# Side-chain swaps in a nanobody against a bacterial carrier domain

The starting design is a 119-residue nanobody that sits against its target, a bacterial carrier domain-containing protein, mainly through the CDR1 and CDR3 loops. All structures and changes in binding here come from computation, not measurement.

Target: MITERLKKVILGELNLDDYYFQDSTTANLVPGWDSLKHIAILASIEKEYGIRFKSLEVIRLKNLGQLQELVARKVEEESERKGE

Starting design: ELQLVESGGGLVQAGGSLTVSCAASGDIRFWRRMGWSRQAPGKERELVAEIYDDGRIKYADTVKGRFTISRDNAKNTLYLQMNSLKPEDTAMYYCAALVPILGSETEHWGQGTQVTVSG

Predicted starting complex, target first:
């Protein structure tokens, strides 16, 4: 399930008012989601959530649901590191 | 639109050295691979060097030992250092990148920079 927080970051980068996102959503289905915007979206997610993606994590993503799962995992990892 | 802009081309004497650069408009950490290809007049474009997201590097046999590809992620820039240049290296040098996007991938090319080796 795509969180409102992640949706807001994506829509902001794409200059879209709203869009119906599903876990199966691929970038080619969403208006304006080209290579440049994809890179910008990933960078904005890193900034919004205070996380850092590794290249291999990102290149394997097939849909938006997998991106949401990656974000959740990275946030959990960062929270555990800080909670020591 | 993602942009790749090559620079550093020019005229150089045989045996000389030249470095060409490729400036990217986006974070190159997220790219599957990027590299250099070249096209001489009347010839097909040929791969020169590639660097992958895992750091693995490939060179064409014709340039091994003479050319070095590298990247600077902080500057979003790819480099090709060319040593021991030969007239046969004369070509338009293109930067290229393969960018994975959710569910697909796209290939991007720069406009090229001319390298001319005389002598």
């Amino acid at each position: 399930m795509i969180t409102e927080r992640l949706k807001k970051v994506i829509l902001g980068e794409l200059n879209l008012d709203d869009y119906y996102f599903q876990d199966s959503t691929t970038a080619n289905l969403v208006p304006g989601w080209d290579s440049l915007k994809h890179i910008a979206i990933l960078a904005s997610i890193e900034k919004e959530y205070g996380i850092r993606f590794k290249s291999l994590e990102v290149i394997r993503l097939k849909n938006l649901g997998q991106l949401q799962e990656l974000v959740a995992r990275k946030v959990e990892e960062e929270s555990e590191r800080k909670g020591e | 639109e993602l942009q790749l802009v090559e620079s550093g081309g020019g005229l150089v004497q045989a045996g000389g050295s030249l470095t060409v650069s490729c400036a990217a408009s986006g974070d190159i950490r997220f790219w599957r691979r990027m590299g250099w290809s070249r096209q001489a007049p009347g010839k097909e474009r040929e791969l020169v060097a590639e660097i992958y997201d895992d750091g693995r590097i490939k060179y064409a046999d014709t340039v091994k030992g003479r050319f070095t590809i590298s990247r600077d992620n902080a500057k979003n820039t790819l480099y090709l250092q060319m040593n021991s240049l030969k007239p046969e290296d004369t070509a338009m040098y293109y930067c290229a990148a393969l960018v994975p996007i959710l569910g697909s991938e796209t290939e991007h090319w720069g406009q090229g920079t001319q390298v001319t080796v005389s002598g």

Numbering is sequential along each chain and follows no antibody scheme. In the binder's CDR1, Arg29 forms a salt bridge with target Glu46, while Phe30 rests on target Ile39, Leu42 and Val58. In CDR2, Asp53 lies against target Leu56 and Ile59. In CDR3, Val99, Ile101 and His108 gather around target Ser35, and Leu102 fits among target Trp33, Leu61, Asn63 and Leu64.

Each mutant is made from, and compared with, the best design so far, called the reference.

## G26D and G103E

Q: Is complex formation favoured or disfavoured by G26D with G103E?

A: Neither; predicted formation is about the same, and the reference stays. Binder Asp26 leans on target Ile39, which the glycine only grazes. Binder Glu103 trades a backbone hydrogen bond with target Lys62 for bonds to the target backbone at Ala27 and Asn28, while binder Leu102 loses its own bond to Ala27. Gains and losses may cancel.

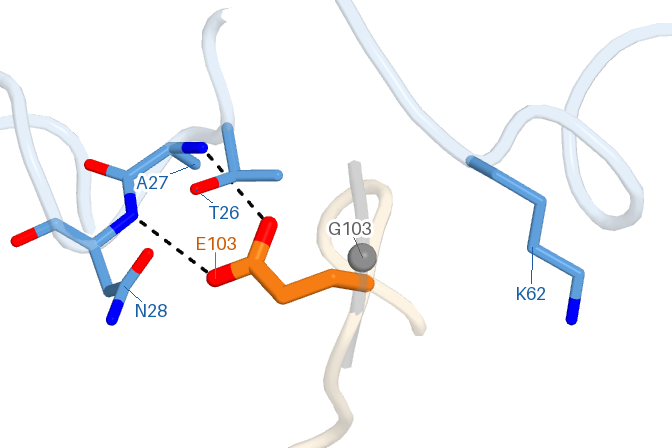
G103E, with the old residue gray, the new side chain orange, and target Thr26, Ala27, Asn28 and Lys62 blue. Here and below, any dashes link polar atoms that lie close in one sampled model; the text goes by what most predictions agree on, which may be fewer bonds.

## F30S

Q: If the binder carried F30S, would its binding get stronger?

A: No, it is predicted to weaken greatly. The mutant cannot be placed reliably on the target. A small, polar serine probably cannot cover the hydrophobic patch of target Ile39, Leu42 and Val58 as the phenyl ring does.

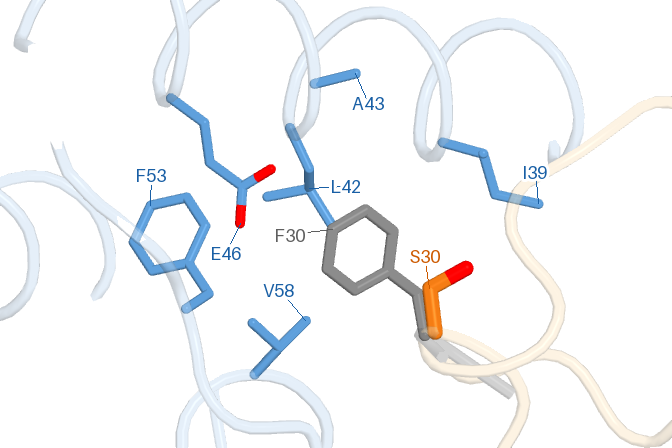
F30S, laid onto the reference's pose, near target Ile39, Leu42, Phe53 and Val58.

## F30W and I101L

Q: Could you tell me whether the F30W, I101L mutant loses or gains affinity?

A: Neither, by prediction, so the swaps are not kept. Binder Trp30 holds target Ile39 and Val58 but exchanges Leu42 for Ser55, and neighbouring Arg29 loses its salt bridge. Binder Leu101 lets go of target Ser35. The larger ring may offset these losses, though the contacts do not settle that.

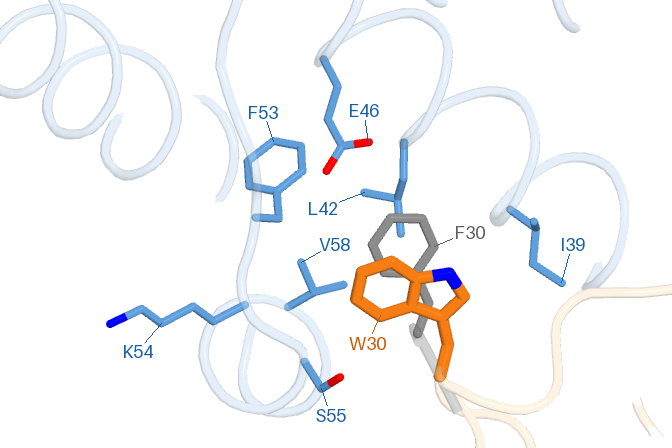
F30W beside target Ile39, Leu42, Glu46, Ser55 and Val58.

## D53V and I101M

Q: Do D53V and I101M favour or disfavour complex formation?

A: They favour it in the model, and this mutant becomes the reference. Binder Val53 leaves target Leu56 but stays on Ile59, removing a charge from a nonpolar surface. Flexible Met101 keeps the isoleucine's contacts with target Ala27, Asp34, Ser35 and His38, and adds Trp33. Either swap, or both, could be responsible.

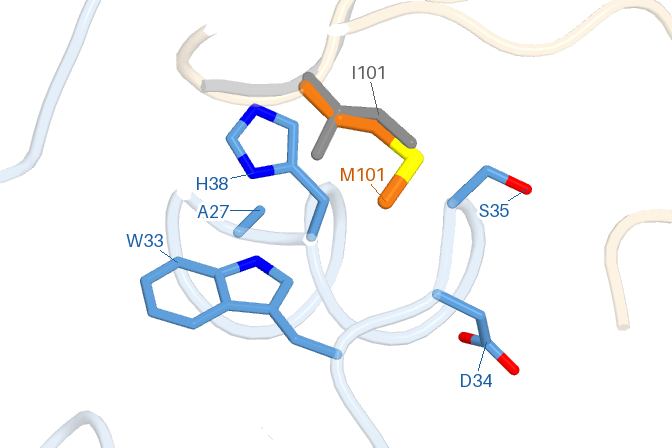
I101M among target Ala27, Trp33, Asp34, Ser35 and His38.

## M101F

Q: Would M101F make binding stronger?

A: No, predicted binding stays about the same, and methionine remains. The ring touches the same target residues, while binder Leu102 loses contact with target His38. This site seems to accept either large hydrophobic side chain.

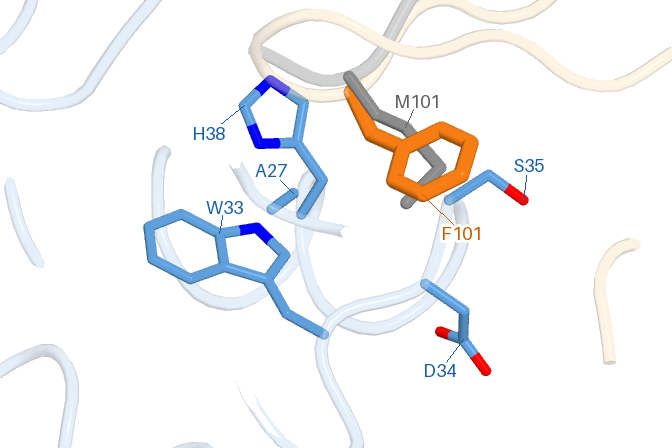
M101F against target Ala27, Trp33, Asp34, Ser35 and His38.

## F30N and L102F

Q: Does the F30N, L102F mutant lose or gain affinity?

A: It loses a great deal of predicted affinity, and its placement is uncertain. Asparagine offers a polar amide to the target's hydrophobic Ile39 patch, while phenylalanine may crowd the leucine's site by target Trp33 and Leu61. The F30S result suggests that losing the binder's ring at position 30 could be enough.

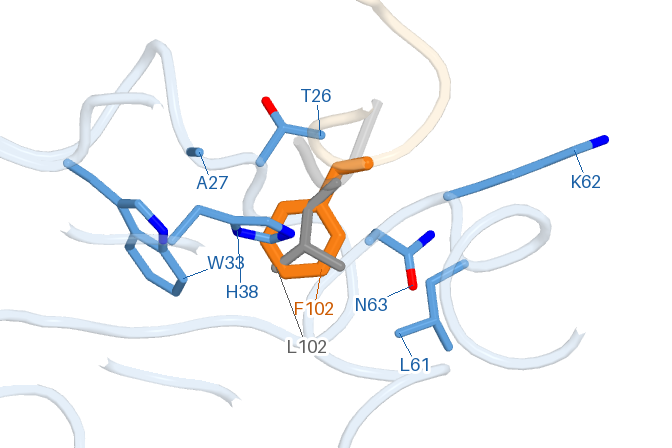
L102F near target Ala27, Trp33, His38 and Leu61.

## L102W and T106L

Q: Is complex formation favoured or disfavoured by L102W with T106L?

A: Strongly disfavoured, according to the prediction, with no dependable arrangement of the complex. In the reference, binder Thr106 only brushes target Ser35, whereas the target closely surrounds binder Leu102. An oversized tryptophan is the likelier cause, but neither swap is tested alone.

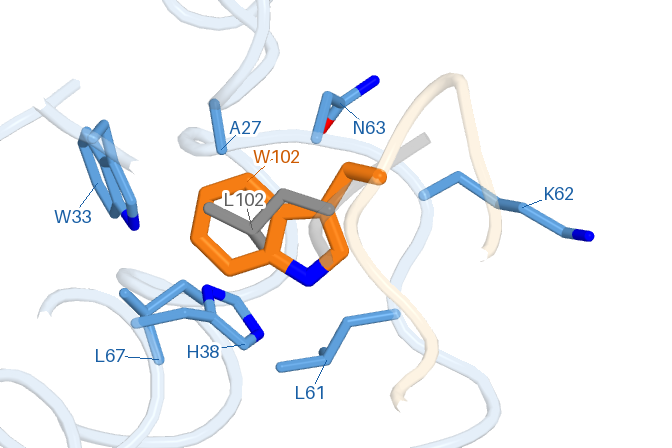
L102W near target Trp33, His38, Leu61 and Leu67.

## D27I and F30Q

Q: If the binder carried D27I and F30Q, would it bind more strongly?

A: No, computed binding falls sharply, and no convincing fit emerges. Binder Asp27 hardly reaches target Ile39 in the reference, while Phe30 covers target Ile39, Leu42, Phe53 and Val58. A polar replacement for that ring is again the main suspect, although D27I may contribute.

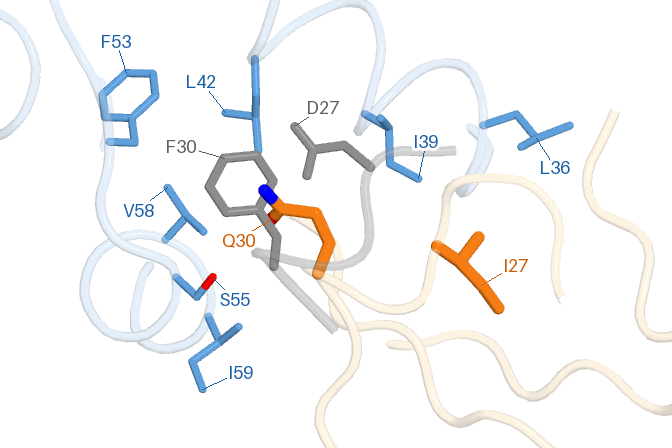
F30Q and D27I with target Leu36, Ile39, Leu42, Phe53 and Val58.

## M101S and H108V

Q: Could you say whether affinity is lost or gained with M101S and H108V?

A: Predicted affinity is lost. Binder Ser101 reaches target Ser35 and His38 but no longer Ala27, Trp33 or Asp34. Binder Val108 cannot make the histidine's hydrogen bond to target Ser35, and Gly103 loses its backbone bond to target Lys62. Both swaps plausibly loosen CDR3.

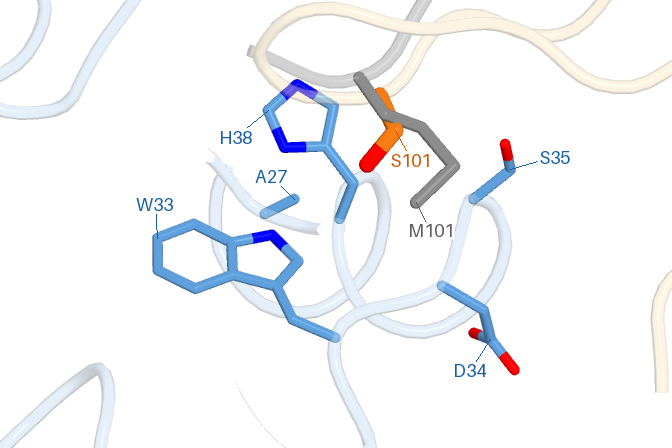
M101S with target Ala27, Trp33, Asp34, Ser35 and His38.

## L102T

Q: Does L102T favour or disfavour complex formation?

A: It is predicted to disfavour it. Binder Thr102 hydrogen-bonds to the backbone of target Ala27 and still touches Leu61 and Asn63, but gives up target Trp33, His38, Leu64 and Leu67. The shorter, more polar side chain probably leaves this largely hydrophobic pocket underfilled.

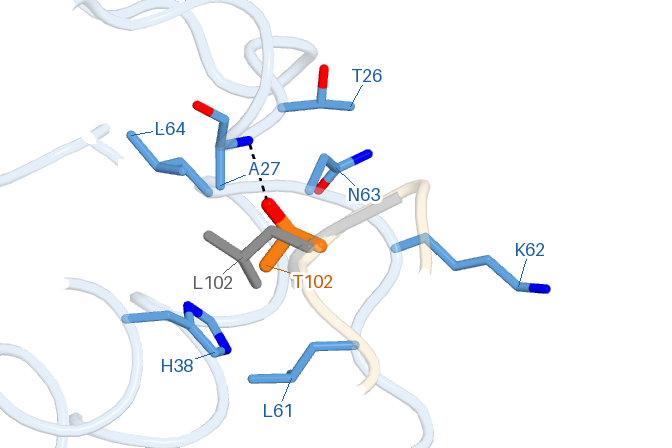
L102T among target Ala27, His38, Leu61, Asn63 and Leu64.

## R29S and M101V

Q: Would binding get stronger with R29S and M101V?

A: No, it is expected to be far weaker, and the model finds no trustworthy placement. Serine cannot reproduce the arginine's salt bridge to target Glu46, and probably cannot reach the backbone of target Phe53. Valine also has less reach than methionine, so both loops may suffer.

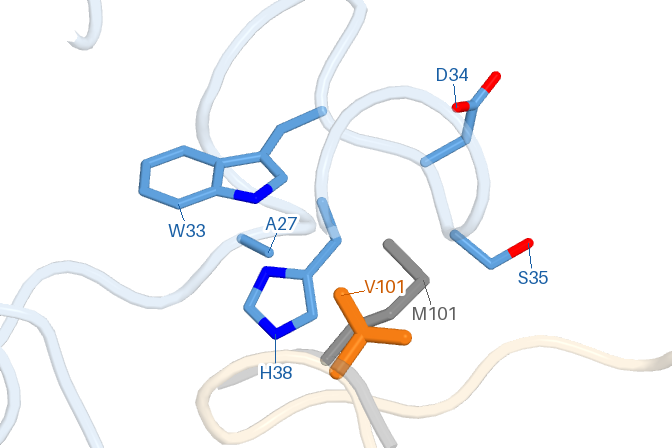
M101V near target Ala27, Trp33, Asp34, Ser35 and His38.

## W31F

Q: Does the W31F mutant lose or gain affinity relative to the reference?

A: It gains a great deal of predicted affinity and becomes the reference, with Val53 and Met101 retained. Binder Trp31 only skims target Ile39, whereas Phe31 settles against it. Elsewhere, binder Pro100 gains a backbone hydrogen bond to target His38, and binder Glu1 and His108 pack against target Asp34 and Ser35, respectively. The smaller ring may let the loops seat better.

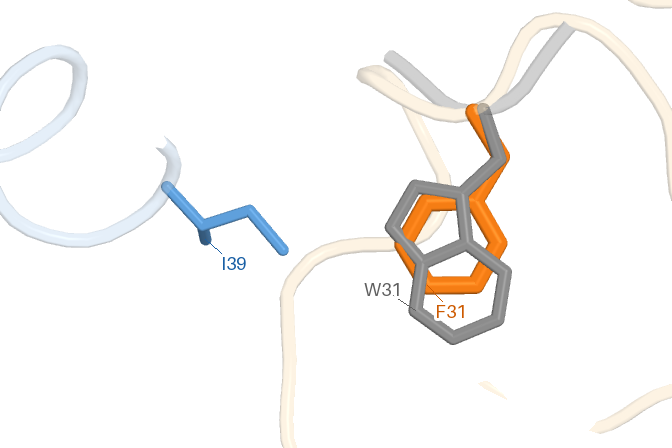
W31F beside target Ile39.

## V53H and M101W

Q: Is complex formation favoured or disfavoured by V53H with M101W?

A: Favoured, the prediction says, and both swaps join Phe31 in the new reference. Binder Met101 at this stage touches target Asp34, Ser35 and His38; Trp101 also spans target Ala27, Asn28 and Trp33. Binder His53 keeps target Ile59 but leaves Ser55, and binder Pro100 loses its hydrogen bond. The broad indole ring is a plausible source of the gain, but its effect cannot be separated from that of V53H.

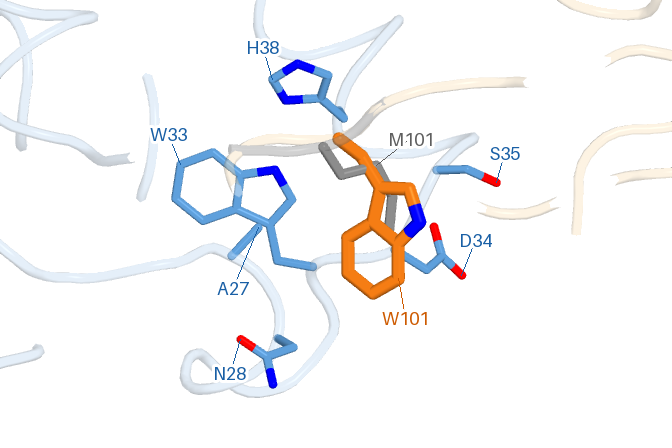
M101W with target Ala27, Asn28, Trp33, Asp34, Ser35 and His38.

## F31A

Q: If the binder carried F31A, would its binding get stronger?

A: No, modelled binding weakens greatly. Binder Ala31 loses the packing against target Ile39 and makes only glancing contact with target Ser55 and Ile59. With phenylalanine outperforming both alanine and tryptophan, this position appears to need a particular size and shape.

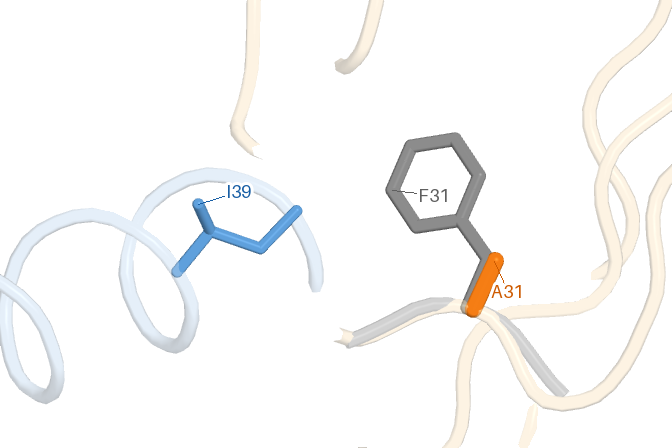
F31A beside target Ile39.

## R29N and S104T

Q: Could you tell me whether the R29N, S104T mutant loses or gains affinity?

A: It suffers a large predicted loss. Binder Asn29 keeps only the backbone hydrogen bond to target Ser55. The salt bridge to target Glu46, the bond to Phe53 and the packing along Arg52 all disappear. Binder position 104 stays at the fringe of target Asn28 either way, so the missing arginine is the likelier cause.

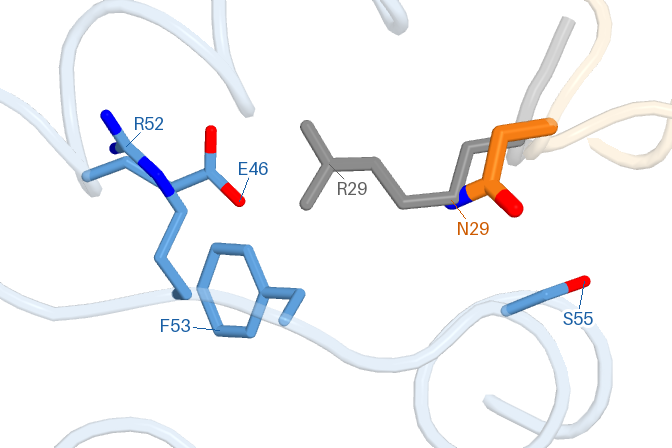
R29N with target Glu46, Arg52, Phe53 and Ser55.

## W101Q

Q: Is the complex favoured or disfavoured by W101Q?

A: Disfavoured, by prediction. Binder Gln101 adds a hydrogen bond to target Ser35 but uncovers target Ala27, Asn28 and Trp33. A polar bond, which must compete with water, apparently does not repay the lost packing.

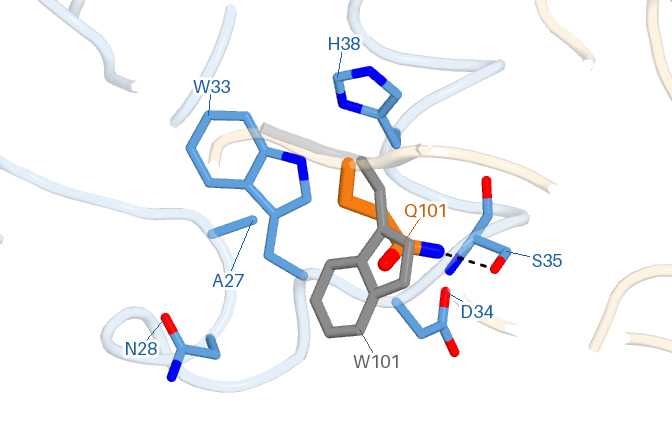
W101Q near target Ala27, Asn28, Trp33, Ser35 and His38.

## V99L

Q: Would V99L strengthen binding?

A: No, it is predicted to weaken binding severely. Binder Leu99 keeps the valine's contact with target Ser35 and adds target Ile39, so the contacts do not explain the result. Perhaps the compact, β-branched valine better supports the loop's shape.

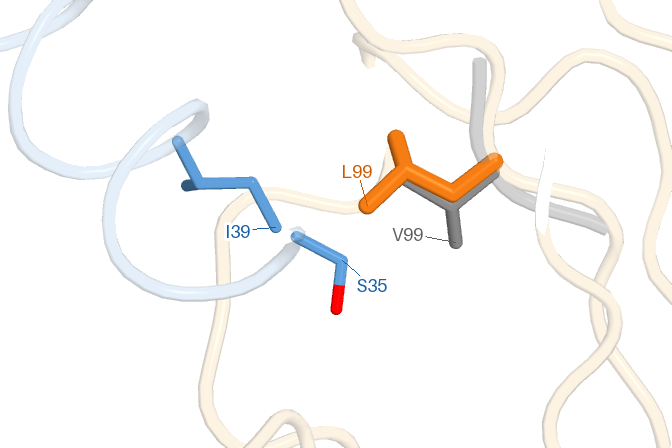
V99L beside target Ser35 and Ile39.

## F31L and L102R

Q: Is affinity lost or gained in the F31L, L102R mutant?

A: Predicted affinity drops steeply, and the bound arrangement cannot be trusted. Binder Arg102 would bring a long, charged side chain into the pocket by target Trp33 and Leu61, where shedding water is probably costly. F31L also removes the ring that rests on target Ile39, so both may matter.

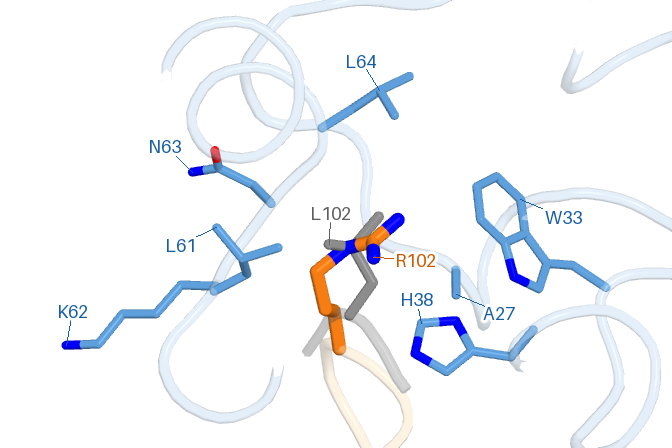
L102R near target Trp33, His38, Leu61 and Leu64.

## S104N

Q: Does S104N favour or disfavour complex formation?

A: Neither; computed formation is essentially unaffected, and serine stays. Binder Ser104 scarcely meets target Asn28, whereas Asn104 packs against it and hydrogen-bonds to its backbone and side chain. At the interface's edge, these bonds may simply replace bonds to water.

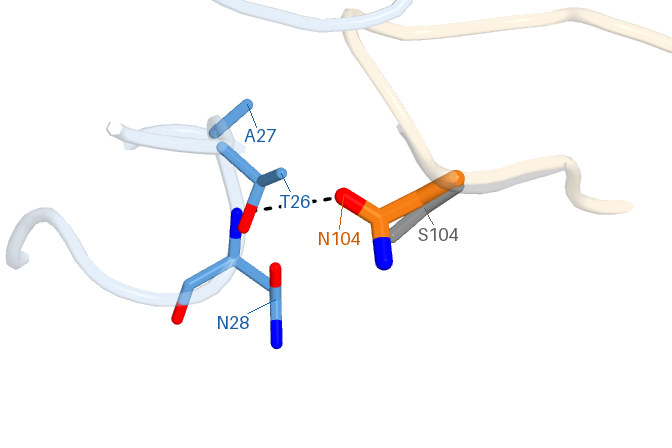
S104N with target Thr26, Ala27 and Asn28.

## What this target wants from a binder

The best design carries W31F, D53H and I101W relative to the start. It is predicted to bind far better than the start, with a confidently modelled interface.

Final design: ELQLVESGGGLVQAGGSLTVSCAASGDIRFFRRMGWSRQAPGKERELVAEIYHDGRIKYADTVKGRFTISRDNAKNTLYLQMNSLKPEDTAMYYCAALVPWLGSETEHWGQGTQVTVSG

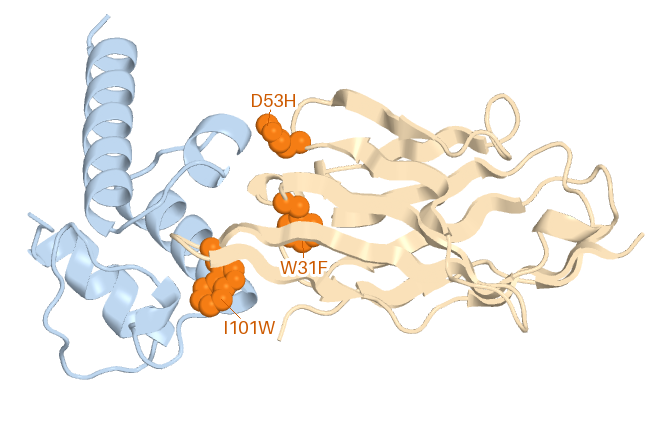
The final complex, with the target pale blue, the binder pale orange and side chains that differ from the start as orange spheres.

In the binder's CDR1, the predictions favour a long, positive Arg29 reaching target Glu46, an aromatic ring at position 30 over target Ile39 and Val58, and phenylalanine at position 31 against target Ile39.

In CDR3, they favour compact Val99, a large hydrophobic side chain such as tryptophan at position 101, and Leu102 filling the pocket by target Trp33, His38 and Leu61. Binder His53 and His108 belong to the best design, but their individual contributions are untested.

The predictions argue against polar residues at binder position 30, shortening Arg29, alanine or tryptophan at 31, leucine at 99, and small or polar residues at 101 and 102. Bulky or charged replacements for Leu102 also fare badly, though only paired swaps test them. Extra hydrogen bonds from positions 103 and 104 bring no clear benefit, suggesting that well-fitted nonpolar side chains matter more to this target.